# A nanobody against a bacterial nucleotidyltransferase

An aspartate on a helix of this bacterial nucleotidyltransferase offers its negative charge amid a patch of nonpolar side chains, with arginines nearby. Here a nanobody (VHH) is mutated against that site, and each variant is compared with the running best. All the structures and outcomes are computed; none is measured.

Target sequence: MRRDARAYLWDIQQAADAIMRFLDGFDPTTFAENELVYSAVERKFEIIGEALGQLAKVDPDLALRVPDMRDIIAFRNVLIHGYAGIEHRRVWDIAQSALPGLRTVVAELLGDLGR

Starting nanobody: DVQLVESGGGLVQAGGSLRVSCAASGRISSNDPMGWFRQAPGKEREFVAAISPLLDLTYYADSVKGRFTISRDSAKNTVYLQMNSLKPEDTAVYYCAAGSGLLYSLLRNEKYYDYWGQGTQVTVSS

Folding the sequences together gives this model.
Amino acid sequence: MRRDARAYLWDIQQAADAIMRFLDGFDPTTFAENELVYSAVERKFEIIGEALGQLAKVDPDLALRVPDMRDIIAFRNVLIHGYAGIEHRRVWDIAQSALPGLRTVVAELLGDLGR
Amino acid sequence: DVQLVESGGGLVQAGGSLRVSCAASGRISSNDPMGWFRQAPGKEREFVAAISPLLDLTYYADSVKGRFTISRDSAKNTVYLQMNSLKPEDTAVYYCAAGSGLLYSLLRNEKYYDYWGQGTQVTVSS
């Protein structure tokens, strides 16, 4: 179980860090206009939400320490089933709101598990 | 343009139930987060409940969890707060609000709500 939890946390960390790199130099307007960038960011959020969902199955107490966990999982489900799509500004806003806390906690949890 | 109109407030005995409604007009839709806040006399306005457009996830303040239920009727563009097992400390003006925050950490914070109703008085007698 701890081996699986560490792998999911690693996947989350890598995906979150990639989003930070993809967004560098953008603002909400230029992001919404760049199909390559917002498609890449959306894919990374799908990876994060899937990994969080799996983490919640194998170690629910650990998953509950991740801020906005329910929201991030729900967002992944919207992205996967989004025939109407989600406004790309909302993708930007979720990235700005969720990623700092997510990255901090995931780094802490990975550190804890490596002891 | 954008209007939020609360209704359904009133006087109720402790242990009773009441449902308040918030009819939204203008550009507000089921794609927008909606919340309920309340303000008792002499107190700061506090978060009560919110419904997110992310799969209609619902959130509640600890003081009302298990007693209050927020819901949305998209066809009527209306948000409801069903209040059961009411206590005198639930006495307040209840405000409906609409905003843009999609995460619980934002939905509980009134600064992320751009539109507010006039409020409806709920009074719970002992």

Numbering is sequential along each chain, not by an antibody scheme. At the start, the aspartate, target Asp71, is hydrogen-bonded to binder Tyr59 and the backbone of binder Tyr104. In the binder's CDR2 loop, Leu55 and Leu57 cover target Arg70, Ala74 and Val78. In CDR3, Leu102 and Leu103 lie against a helix carrying target Arg90, Ile94, Ser97 and Ala98, while Ser105 bonds to target Asp68. In CDR1, the Asn31 backbone bonds to Arg90. All mutations below are in the binder.

## Asp56 to Gly

With Asp56 changed to Gly, the design is predicted to bind much better and becomes the running best. Neither residue touches the target steadily, but the neighbors shift: Leu55 trades target Val78 for Asp71 and Phe75, and Leu57 also reaches Asp71. Glycine permits backbone angles that other residues resist, so it may let CDR2 settle more closely. Removing a negative charge could also help.

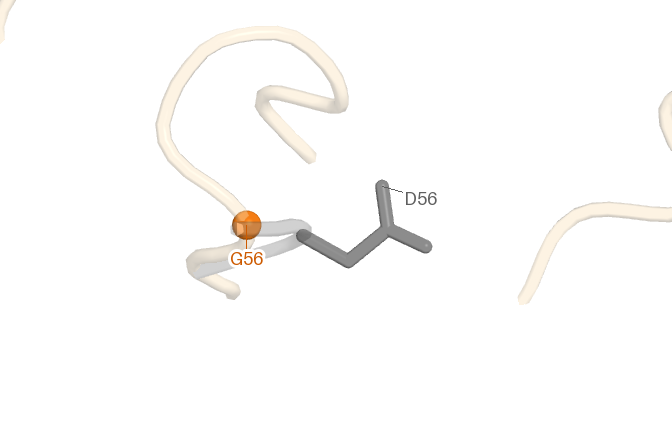
Asp56 to Gly, with no target residue near enough to draw; close-ups show old side chains gray, new ones orange and target residues blue. Throughout, dashed lines are the polar contacts of just the one model drawn; a bond that most other predictions lack is treated as absent in the text.

## Leu55 to Phe and Tyr59 to Lys

Changing Leu55 to Phe and Tyr59 to Lys makes predicted binding far worse, with no reliable placement of the nanobody. A rigid ring may not fit where leucine meets target Asp71, Ala74 and Phe75. Lysine complements Asp71 in charge but lacks the ring that Tyr59 rests against it. Either mutation could be responsible.

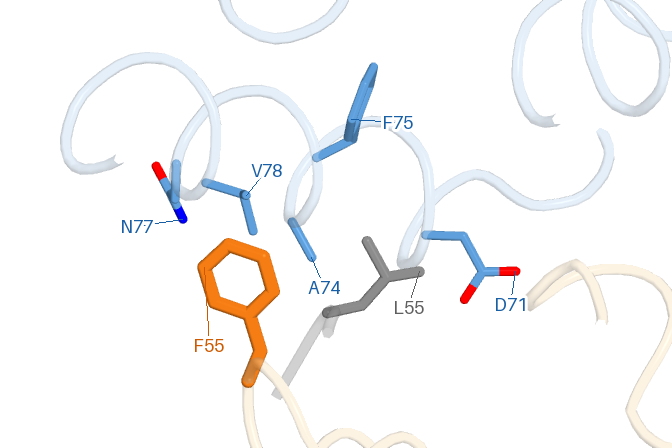
Leu55 to Phe, laid onto the earlier pose beside target Asp71, Ala74 and Phe75.

## Asn31 to Asp

The Asn31 to Asp variant is predicted to bind about as well as the running best, and is not kept. Both residues only graze target Arg90. An opposite charge seems to add little with so slight a contact.

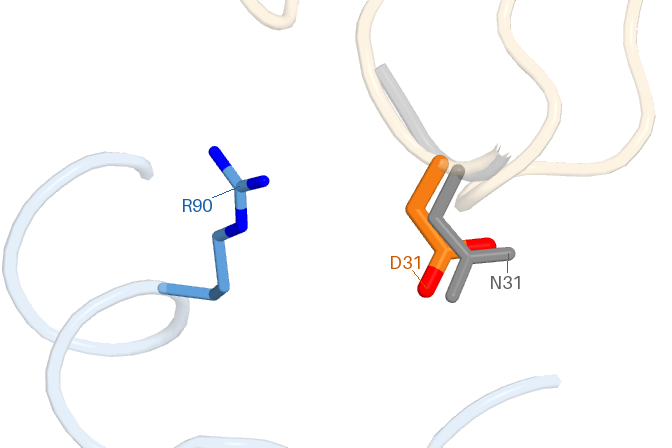
Asn31 to Asp, beside target Arg90.

## Leu54 to Lys and Leu103 to Lys

Together, Leu54 to Lys and Leu103 to Lys are predicted to bind much worse, and the docking becomes uncertain. In the running best, Leu54 lies against target Ile86 and Arg90, and Leu103 nestles among Asp68, Asp71, Ser97 and Ala98. Lysine is costly to bury and at 54 might repel Arg90, though the pair cannot separate these effects.

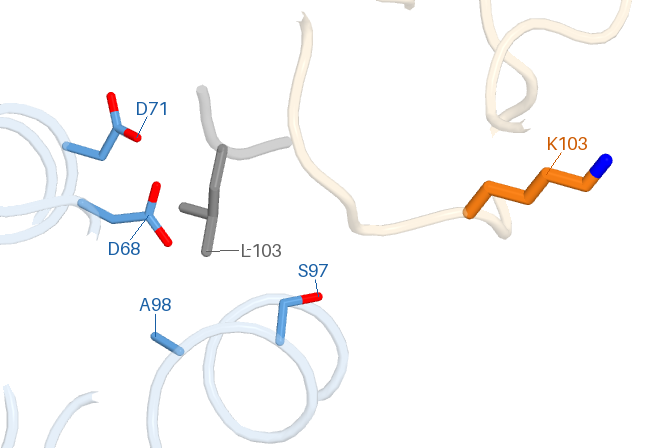
Leu103 to Lys, laid onto the earlier pose among target Asp68, Asp71, Ser97 and Ala98.

## Leu57 to Glu

Leu57 to Glu alone is predicted to bind far worse, leaving no dependable model of the complex. The leucine covers target Arg70, Asp71 and Ala74. Glutamate might in principle pair with Arg70, but more likely suffers from replacing a nonpolar contact with a negative charge beside Asp71.

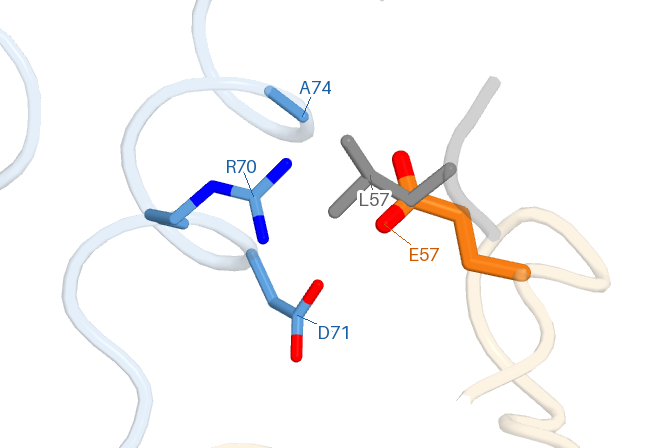
Leu57 to Glu, with target Arg70, Asp71 and Ala74.

## Asn31 to Tyr and Leu55 to Trp

Predicted binding is much worse with Asn31 changed to Tyr and Leu55 to Trp, and no trustworthy arrangement emerges. Asn31 only brushes target Arg90, whereas Leu55 fits against Asp71, Ala74 and Phe75. Crowding by a large ring at 55 would agree with the phenylalanine result, but neither ring is tested alone.

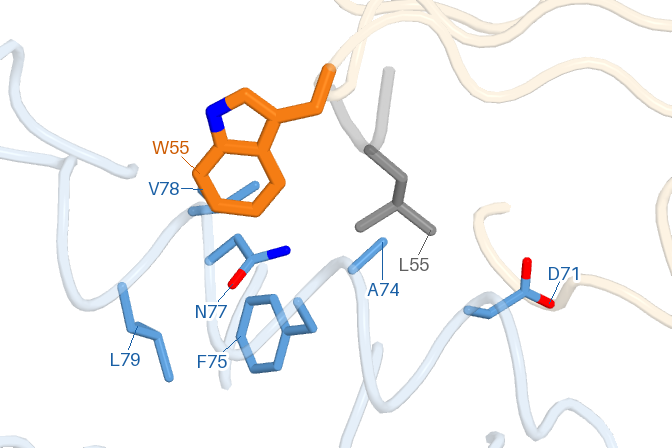
Leu55 to Trp, laid onto the earlier pose near target Asp71, Ala74, Phe75 and Val78.

## Tyr104 to Pro

Proline in place of Tyr104 is predicted to bind far worse, and the nanobody's position is unresolved. Tyr104 bonds to target Asp71 through its backbone. Proline has no amide hydrogen to donate and restricts the loop's shape, so it probably disrupts that bond.

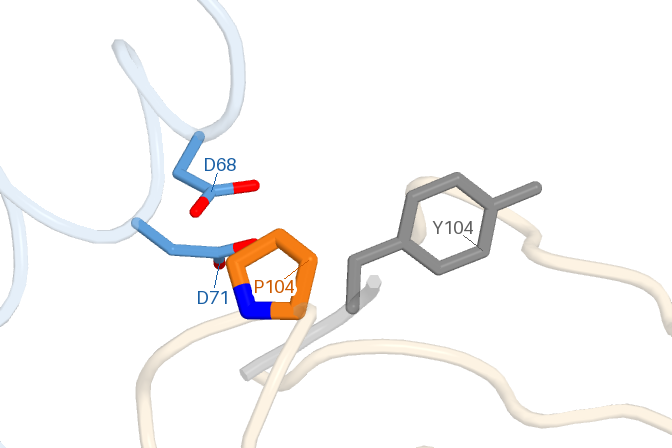
Tyr104 to Pro, near target Asp68 and Asp71.

## Asn31 to Trp and Asp32 to Gln

The variant combining Asn31 to Trp with Asp32 to Gln is predicted to bind much worse. Trp31 does lean on target Arg90, but the salt bridge from Asp32 to that arginine disappears, and Gln32 finds no steady partner. CDR2 shifts too: Leu54 reaches Asp71, while Leu55 leaves Asp71 and Phe75 for Val78. The lost charge pair is a plausible cause, although the tryptophan may contribute.

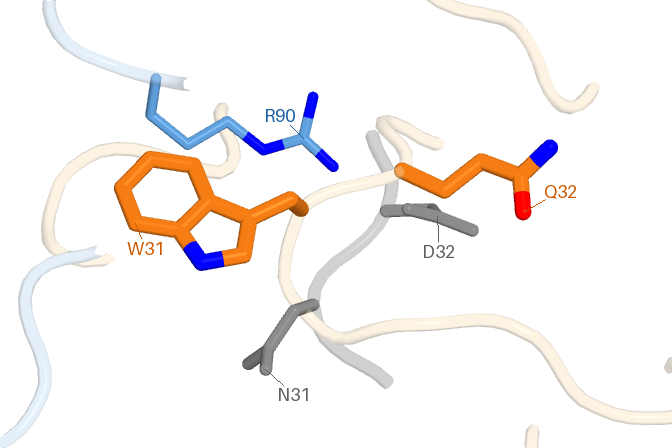
Asn31 to Trp and Asp32 to Gln at target Arg90, with the old binder laid onto the new pose.

## Leu55 to Asn and Tyr59 to His

Leu55 to Asn with Tyr59 to His leaves predicted binding about the same, so the running best stands. His59 preserves the hydrogen bond to target Asp71, while Asn55 only skims Asn77 and Val78. Binder Leu57 loses Ala74, but Leu54 picks up Phe75 and the Thr58 backbone bonds to Arg70. These gains may offset the losses, and they show that leucine at 55 is replaceable in this setting.

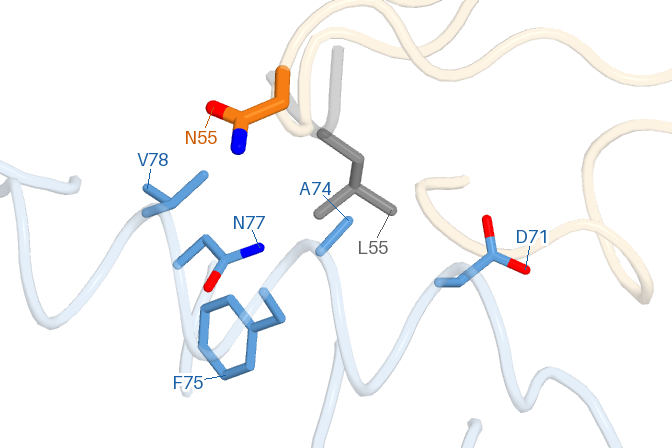
Leu55 to Asn, with target Asp71, Ala74, Phe75, Asn77 and Val78.

## Leu102 to Pro and Tyr104 to Phe

When Leu102 becomes Pro and Tyr104 becomes Phe, the design is predicted to bind far worse and has no convincing docked structure. Proline would shorten the side chain lying on target Arg90 and Ile94 and could bend CDR3. Phenylalanine removes only a hydroxyl, which the backbone bond to Asp71 does not use. Chemistry points to the proline, though this pair cannot prove it.

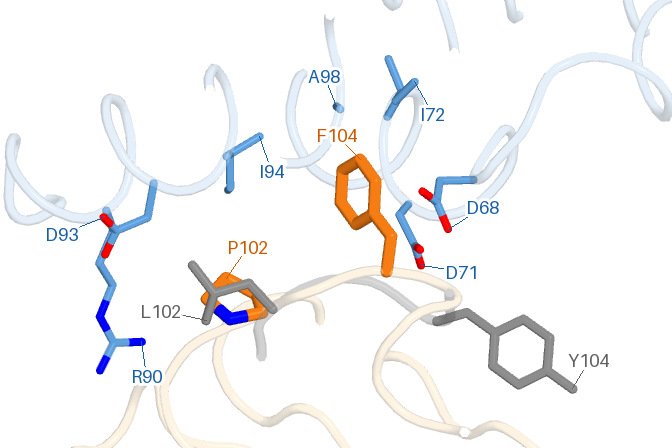
Leu102 to Pro and Tyr104 to Phe, laid onto the earlier pose near target Asp68, Asp71, Arg90 and Ile94.

## Tyr59 to Asn and Leu102 to Ala

Tyr59 to Asn plus Leu102 to Ala is also predicted to bind much worse, with the docking in doubt. Both side chains shrink. Asparagine may fall short of target Asp71, and alanine would cover little of Ile94 or the nonpolar stem of Arg90. The share of each is unknown.

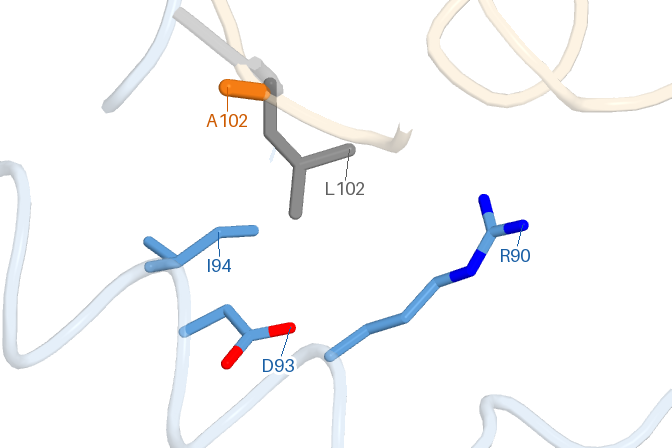
Leu102 to Ala, laid onto the earlier pose beside target Arg90, Asp93 and Ile94.

## Tyr112 to Lys

Replacing Tyr112 with Lys makes no real difference to predicted binding and is not carried forward. Neither residue at this CDR3 position holds a contact with the target, which probably explains why so different a side chain is tolerated.

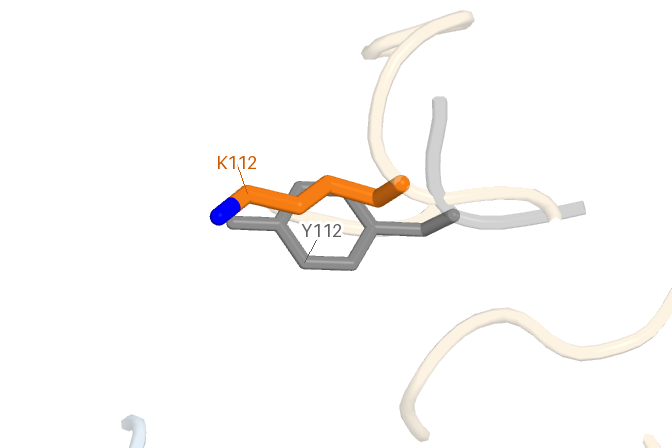
Tyr112 to Lys, with no target residue close enough to show.

## Ser52 to Asn and Tyr104 to Phe

With Ser52 changed to Asn and Tyr104 to Phe, the nanobody is predicted to bind much better, and both mutations join Gly56 in the running best. Phe104 keeps the backbone bond to target Asp71, and residue 52 has no steady target contact before or after. The binder's Thr58 backbone gains a hydrogen bond to Arg70, perhaps because Asn52 adjusts CDR2. The contacts do not reveal which mutation matters, but phenylalanine is evidently acceptable here, adding to the suspicion on Pro102 earlier.

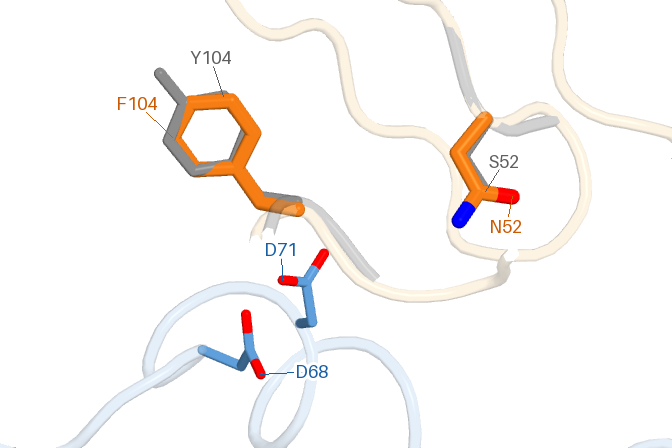
Ser52 to Asn and Tyr104 to Phe, with target Asp68 and Asp71.

## Ser105 to Pro

Mutating Ser105 to Pro gives far worse predicted binding and no credible placement. Serine bonds to target Asp68 through both its backbone and its hydroxyl. Proline can donate neither bond, which probably frees this end of CDR3.

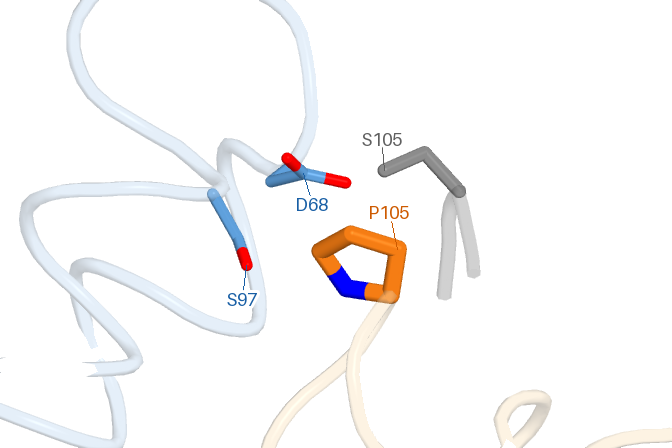
Ser105 to Pro, near target Asp68 and Ser97.

## Tyr59 to Val

The Tyr59 to Val variant is predicted to bind much worse, and its orientation on the target is unclear. Valine is short and cannot replace the hydrogen bond to target Asp71. Among the replacements tried, only histidine appears in a tolerated variant, suggesting a preference for a ring that donates such a bond.

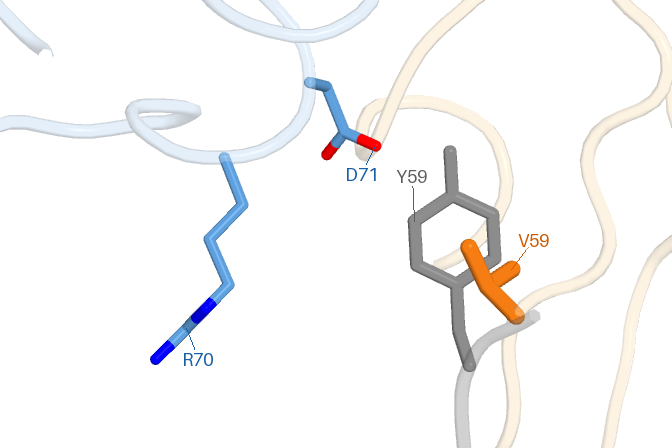
Tyr59 to Val, beside target Arg70 and Asp71.

## Leu103 to Lys

On its own, Leu103 to Lys is predicted to bind far worse. The lysine gives up the leucine's contacts with target Asp68, Asp71 and Ala98 and merely brushes Ser97. Binder Phe104 now lies against Asp68, Asp71 and Ile72 but loses its backbone bond to Asp71, and Leu54 parts from Arg90. Despite the flanking aspartates, this spot seems to suit a snug nonpolar group better than a positive charge.

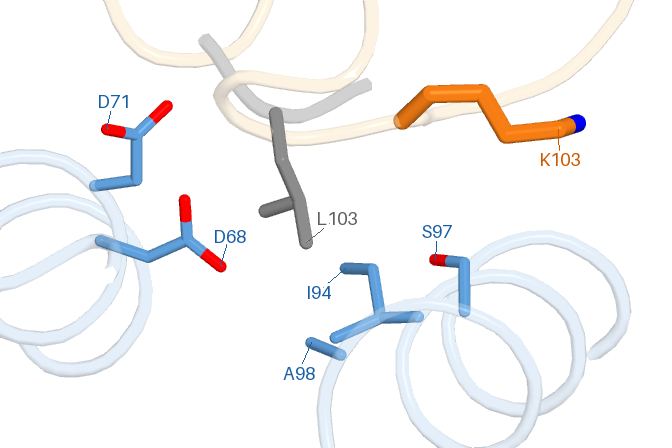
Leu103 to Lys, with target Asp68, Asp71, Ile94, Ser97 and Ala98.

## The resulting complex

The overall best design carries Ser52 to Asn, Asp56 to Gly and Tyr104 to Phe. It is predicted to bind far better than the starting nanobody, with a confidently modelled interface.

Final nanobody: DVQLVESGGGLVQAGGSLRVSCAASGRISSNDPMGWFRQAPGKEREFVAAINPLLGLTYYADSVKGRFTISRDSAKNTVYLQMNSLKPEDTAVYYCAAGSGLLFSLLRNEKYYDYWGQGTQVTVSS

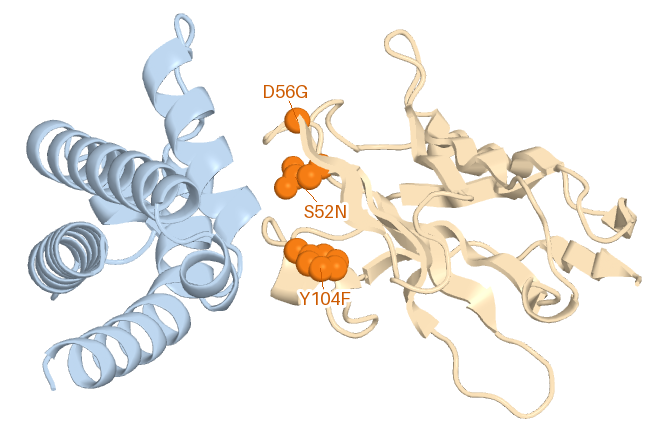
The whole complex, with the target pale blue, the binder pale orange and the side chains that differ from the start as orange spheres.

## What this target wants from a binder

The predictions favor hydrogen-bond donors facing the target's aspartates: a polar ring at binder 59 and the backbone of 104 for Asp71, and serine at 105 for Asp68. They also favor nonpolar cover from Leu57 over Arg70, Asp71 and Ala74, and from Leu103 beside Ser97 and Ala98. Binder Leu54, Leu102 and Asp32, gathered around target Arg90, look worth keeping, though each is changed only in a pair.

Away from direct contact, the models prefer Gly56, and Asn52 together with Phe104, possibly for their effect on loop shape. They disfavor Glu57, Lys103, Val59, proline at 104 or 105 and, less certainly, large rings at 55. Above all, they warn against trading a well-fitted leucine for a charge merely because an opposite charge lies nearby.